The target was the bacterial large ribosomal subunit protein uL29.

Target sequence: MKKTKELREMTRAEVEQKLKEETEANFNLKLRRNTQQIPNPLQLRHTRRSVARMKTVLNEDLKSIRKLAAGAGSKE

Starting minibinder sequence: MSEEEIIREERFERLVEMYGNKNDIYAEARRRGDRRRIRMYKENLLQLLDHMMEVASPSHQERLRKVRNSLISIHQ

Here is the predicted structure of the unmutated complex.
Amino acid sequence: MKKTKELREMTRAEVEQKLKEETEANFNLKLRRNTQQIPNPLQLRHTRRSVARMKTVLNEDLKSIRKLAAGAGSKE
Amino acid sequence: MSEEEIIREERFERLVEMYGNKNDIYAEARRRGDRRRIRMYKENLLQLLDHMMEVASPSHQERLRKVRNSLISIHQ
Repeated sequence: MKKTKELREMTRAEVEQKLKEETEANFNLKLRRNTQQIPNPLQLRHTRRSVARMKTVLNEDLKSIRKLAAGAGSKE
Repeated sequence: MSEEEIIREERFERLVEMYGNKNDIYAEARRRGDRRRIRMYKENLLQLLDHMMEVASPSHQERLRKVRNSLISIHQ
């Protein structure tokens, strides 16, 4: 998953879409470990860290601490 | 998002993390054959799934139900 610097090069809409995707992946991984397939432990850690990172970036953008890219995808 | 939706999503995410933590303990208990812990943590997991279903979006309801059914099917 991309580091924080790489996320800041993305628009807010792109980060929000990625966050949604990774949050869903985290949900699926957390719920499958012992009842279906046994997920890779590194994948679990990676997904968890990626979600946390994206939430931080979005919060900083909202508070104007560190803004995301001004992309064509921004909408009201 | 409405304030209610934000609160519901935050509660859902906390429940998912709690489930993951308890699921790790459950998996270890199963590896060790600790029958008391297996029974206790299986019950905890089922309760967490019920709580998640109370606040889950419709898209998550079916997945939660499948996980719950799979967990019930696992013998002690």

Every structure and binding outcome described here was predicted by computation, and none was measured.

The first mutant, V16A/H60I/I74L, was predicted to bind more weakly than the starting design. Binder V16 had rested against target F27 and K30, while binder H60 had hydrogen-bonded to target E24 and touched F27. Binder I74, in a loop, had only grazed target T35. The mutant could not be placed reliably, but alanine plausibly left a gap, and isoleucine could not supply histidine's hydrogen bond. The starting design remained the current lead.

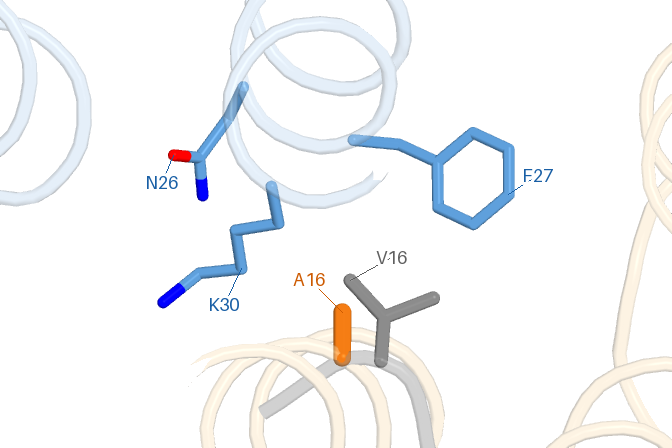
V16A is shown beside target N26, F27 and K30, with the old side chain gray, the new one orange and target residues blue. Each close-up shows one of several predicted models, with close polar atoms joined by dashes; only those that persist from model to model count as bonds in the text.

F12R/A27T was also expected to hurt, and was dropped. On the binder's first helix, F12 had packed against target F27, and A27 had just reached target N34. No dependable complex emerged. Trading an aromatic ring for a charged side chain may have spoiled a nonpolar contact, although the threonine could have contributed.

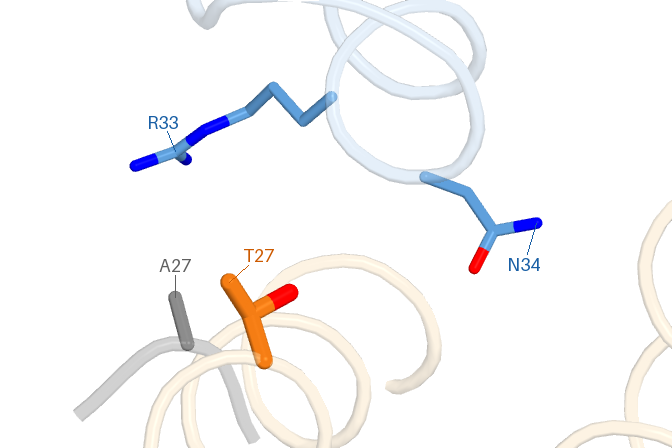
A27T is shown near target R33 and N34.

The calculation favored E10F/H60Y/S70Q, which became the current lead. Binder E10 had made no lasting contact, whereas F10 lay against target K55 and L58, presumably covering nonpolar surface. On the third helix, Y60 kept histidine's contacts with target E24 and F27 and added a hydrogen bond to the E24 backbone. Q70, like the serine, had no regular partner. The binder also shifted: its M1 met target E16 and K20, and its N23 lost packing and a hydrogen bond with target N34. No single change could be given the credit.

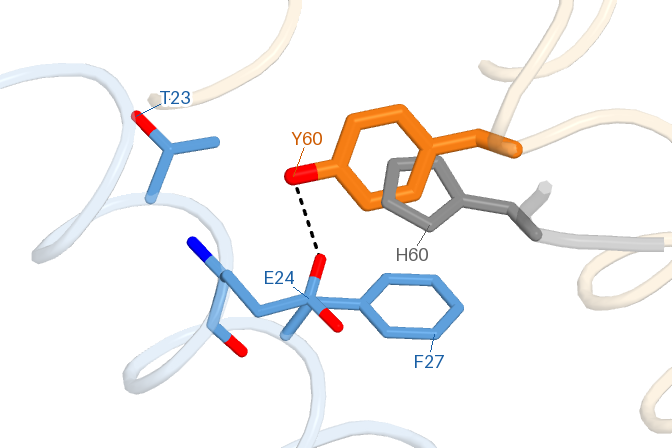
H60Y is shown with target T23, E24 and F27.

Made on this new lead, R31M/R63K was predicted to be severely damaging. Binder R31 had not engaged the target consistently, but R63, on the third helix, had formed a salt bridge with target E24 and leaned on F27, despite the like charge of target R32 nearby. The mutant's placement was uncertain. Since lysine preserved the charge, the result hinted that arginine's reach or flat guanidinium group mattered.

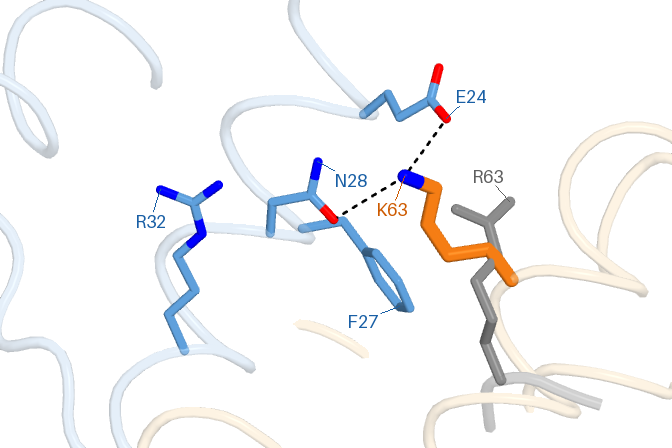
R63K is shown among target E24, F27, N28 and R32.

Y60L/R63N was disfavored by the calculation. Both original binder residues had combined a polar bond to target E24 with packing on F27. Leucine offered no hydrogen-bonding group, and asparagine was short and neutral, so the hold on E24 probably suffered, though there was no trustworthy structure to confirm it.

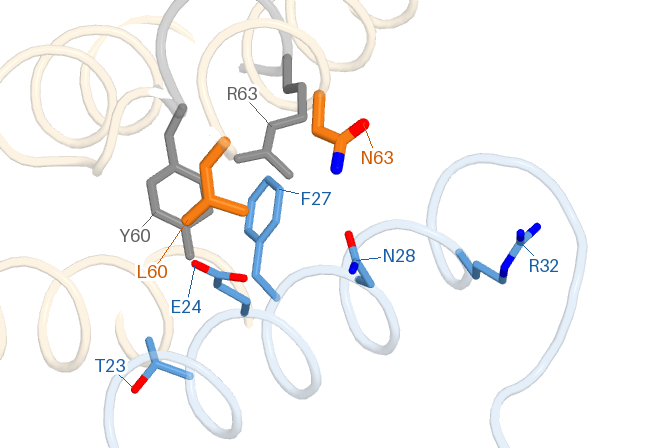
Y60L/R63N is shown facing target T23, E24, F27, N28 and R32.

Much weaker binding was predicted for F10R/Y60N. It removed the binder rings that had met target K55 and L58 at one site and E24 and F27 at another, and no clear binding arrangement remained. Arginine at position 10 may have been repelled by target K55, but its effect could not be separated from that of Y60N.

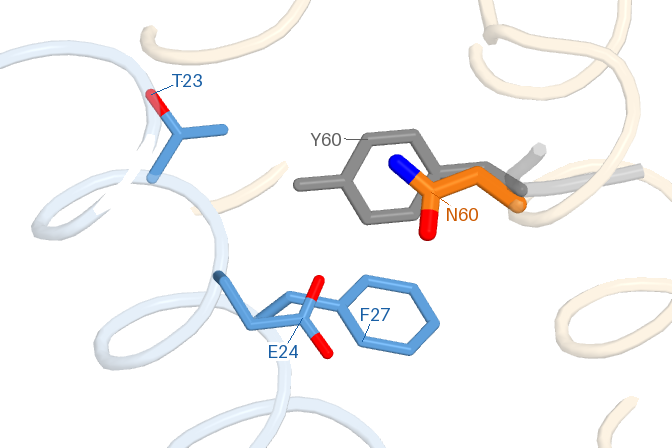
Y60N is overlaid on the earlier design's pose, beside target T23, E24 and F27.

E17K/R63K was expected to hurt badly. Binder E17, on the first helix, had formed salt bridges with target K30 and R48 and a hydrogen bond to N26. The mutant found no convincing position. Reversing the charge next to those basic residues likely turned attraction into repulsion, while R63K again altered the partner of target E24.

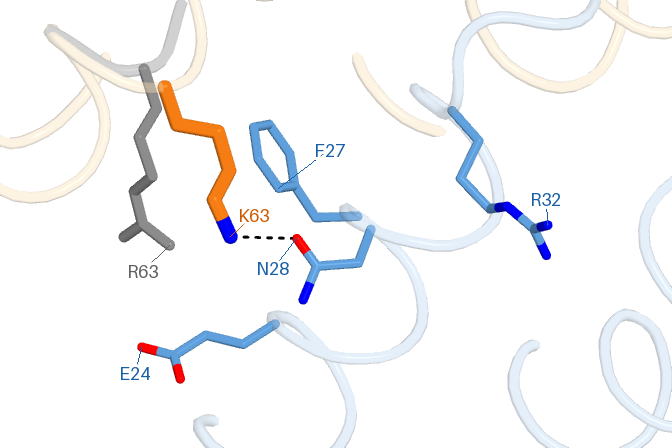
R63K is drawn with target E24, F27, N28 and R32.

M1Q/I6L/D24E was predicted to be damaging. In the current lead, binder M1 had lain against target E16 and K20, binder I6 had touched target L62, and binder D24 had paired with target R33. The changes at 6 and 24 were chemically mild, and without a reliable model of the mutant, the contacts did not identify a cause.

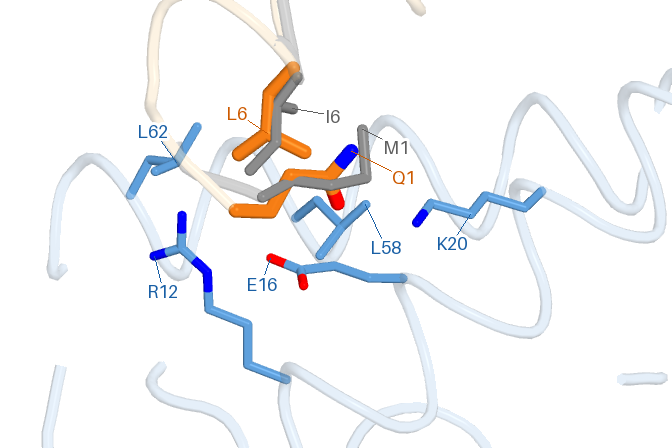
M1Q/I6L is superimposed on the earlier design's pose, near target R12, E16, K20, L58 and L62.

The calculation strongly disfavored V16Y/Y19F. Binder V16 had nestled among target N26, F27, K30 and L31, and binder Y19 had also touched L31. The new contacts could not be established. Tyrosine may have been too large for the space that valine occupied, although loss of the hydroxyl at position 19 was not tested separately.

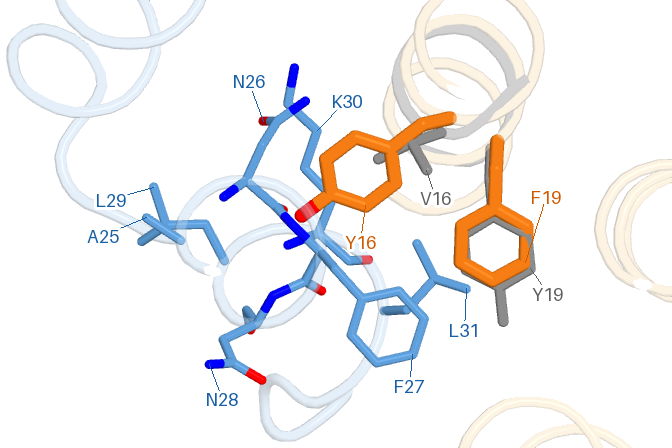
V16Y/Y19F is laid onto the earlier design's pose, along target residues A25 to L31.

R31Q/R63T was predicted to bind far more weakly than the current lead. No well-defined complex resulted, but a short, neutral threonine seemed unlikely to replace binder R63 against target E24 and F27. Binder R31 had lacked a stable partner on the target, which made it the less likely cause without clearing it.

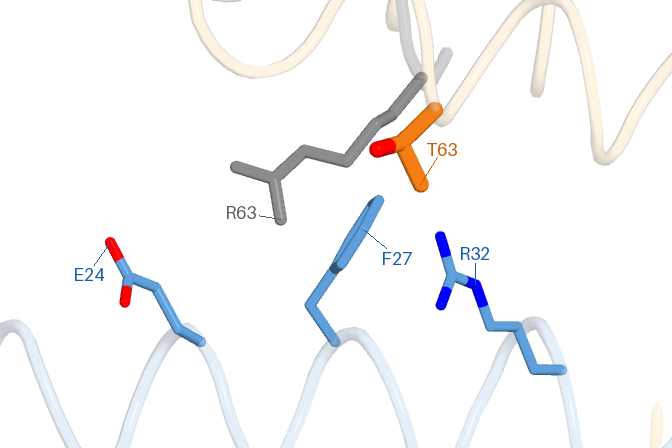
R63T is shown opposite target E24, F27 and R32.

Y19E/R63N was likewise expected to hurt greatly, and it too was set aside. It put a carboxylate where binder Y19 had covered the nonpolar target L31, and it removed the charge that had paired with target E24. Either could have been costly, and the mutant's orientation on the target was left unresolved.

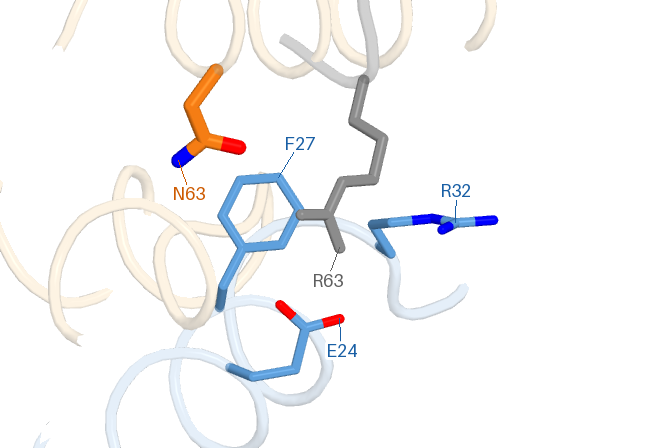
R63N is mapped onto the earlier design's pose, next to target E24, F27 and R32.

M1G/E13F was predicted to be highly damaging. Binder E13 had fitted between target T23, V51 and K55 and hydrogen-bonded to N26. A rigid phenyl ring might have fitted that space poorly, and glycine removed the M1 side chain that had met target E16 and K20. With no credible placement for the mutant, both explanations stayed tentative.

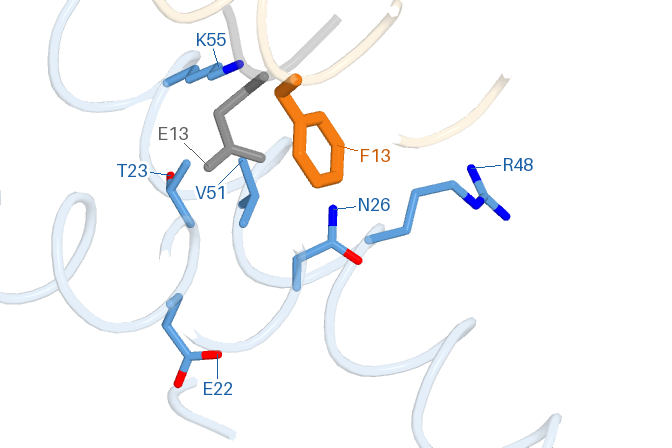
E13F is shown among target T23, N26, R48, V51 and K55.

V16I/E17D was predicted to be advantageous and became the current lead. Binder I16 touched the same target residues as valine had: N26, F27, K30 and L31. Binder D17 kept the salt bridges to target K30 and R48, while giving up the hydrogen bond to N26 and the packing against R48. Isoleucine's extra carbon may have filled the site more snugly, but the contacts alone did not explain the gain.

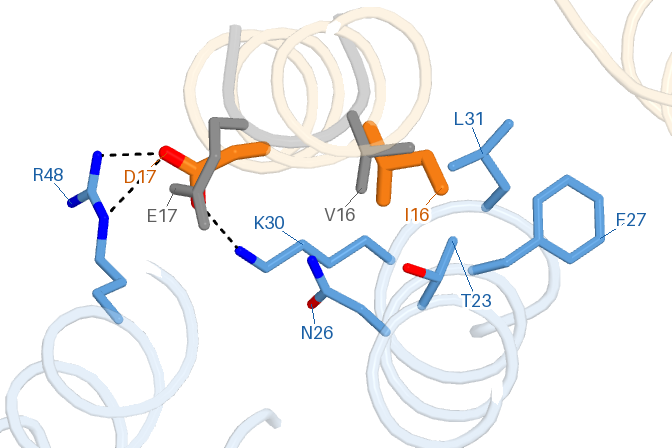
V16I/E17D is shown against target N26, F27, K30, L31 and R48.

Y60N/V67I was predicted to be tolerated, with essentially no difference from the new lead, and was not carried forward. Binder N60 lost tyrosine's contacts with target E24 and F27. Meanwhile, I67 packed against target F27 and L31, where valine had only brushed L31 and R32. Binder R63 gained a hydrogen bond to target N28, and binder E9 lost its packing on target T23. The gains may have offset the losses, and Y60 appeared dispensable in this setting.

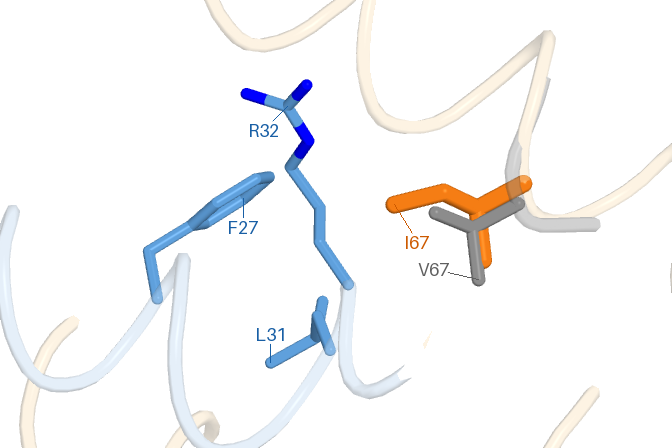
V67I is shown beside target F27, L31 and R32.

E13L/G20Y was predicted to bind much more tightly and took over as the current lead. Binder L13 gave up glutamate's salt bridge with target K55 but settled against T23, N26 and V51. Binder G20 had scarcely reached target K30, whereas Y20 extended across K30, P39 and L44. Elsewhere, binder F10 gained packing on target V51 and M54, and binder Y60 on target T23. Broader burial of nonpolar surface probably outweighed the lost ion pair, though the share due to each change was unknown.

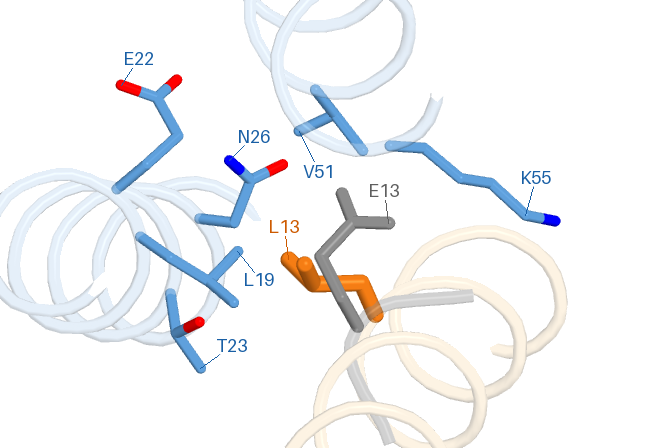
E13L is shown among target L19, E22, T23, N26, V51 and K55.

M1N/L13T/I16F was heavily disfavored by the calculation and was not kept. The mutant could not be positioned with confidence. Threonine offered less nonpolar surface to target T23, N26 and V51, and phenylalanine may have crowded target F27, K30 and L31, as suspected earlier for tyrosine. Replacing binder M1 could also have disturbed the contact with target E16 and K20.

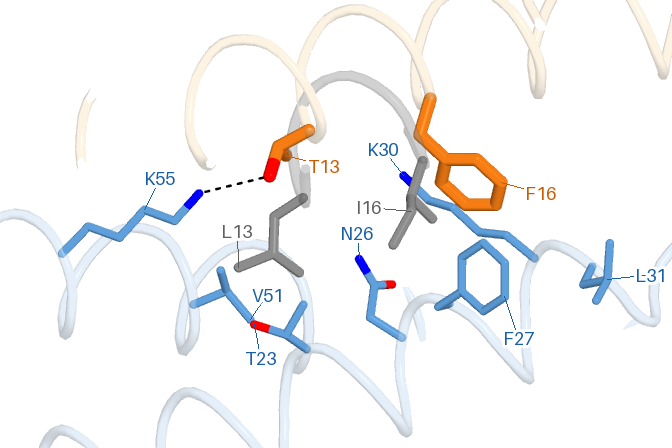
L13T/I16F is shown with target T23, N26, F27, K30, L31 and V51.

The best design overall carried E10F/E13L/V16I/E17D/G20Y/H60Y/S70Q. It was predicted to bind far more tightly than the starting design, with a confidently modelled interface.

Final sequence: MSEEEIIREFRFLRLIDMYYNKNDIYAEARRRGDRRRIRMYKENLLQLLDHMMEVASPSYQERLRKVRNQLISIHQ

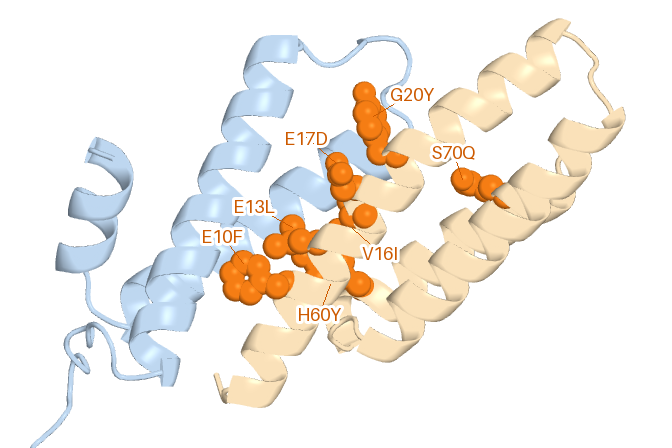
The final complex is shown with the target pale blue, the binder pale orange and the side chains that differ from the start as orange spheres.

Against this target, the predictions favored a largely nonpolar face along the binder's first helix. It comprised an aromatic ring at position 10 against target L19, V51, M54, K55 and L58, leucine at 13 beside target T23 and V51, and a medium-sized branched side chain at 16 against target F27 and L31. Tyrosine at 19 covered target L31, and tyrosine at 20 reached target P39 and L44. The preferred charges were an acid at 17, facing target K30 and R48, and arginine at 63, spanning target E24 and F27. Tyrosine at 60 suited that same patch, although asparagine was tolerated there when accompanied by V67I.

The disfavored mutants included those with a positive charge at binder position 10, 12 or 17, phenylalanine or threonine at 13, alanine or an aromatic ring at 16, or any tested replacement of M1, Y19 or R63. Because changes always came in combination, each of these preferences was an inference. Together, the predictions favored extending nonpolar packing without overfilling positions 13 and 16, while preserving the salt bridges from positions 17 and 63.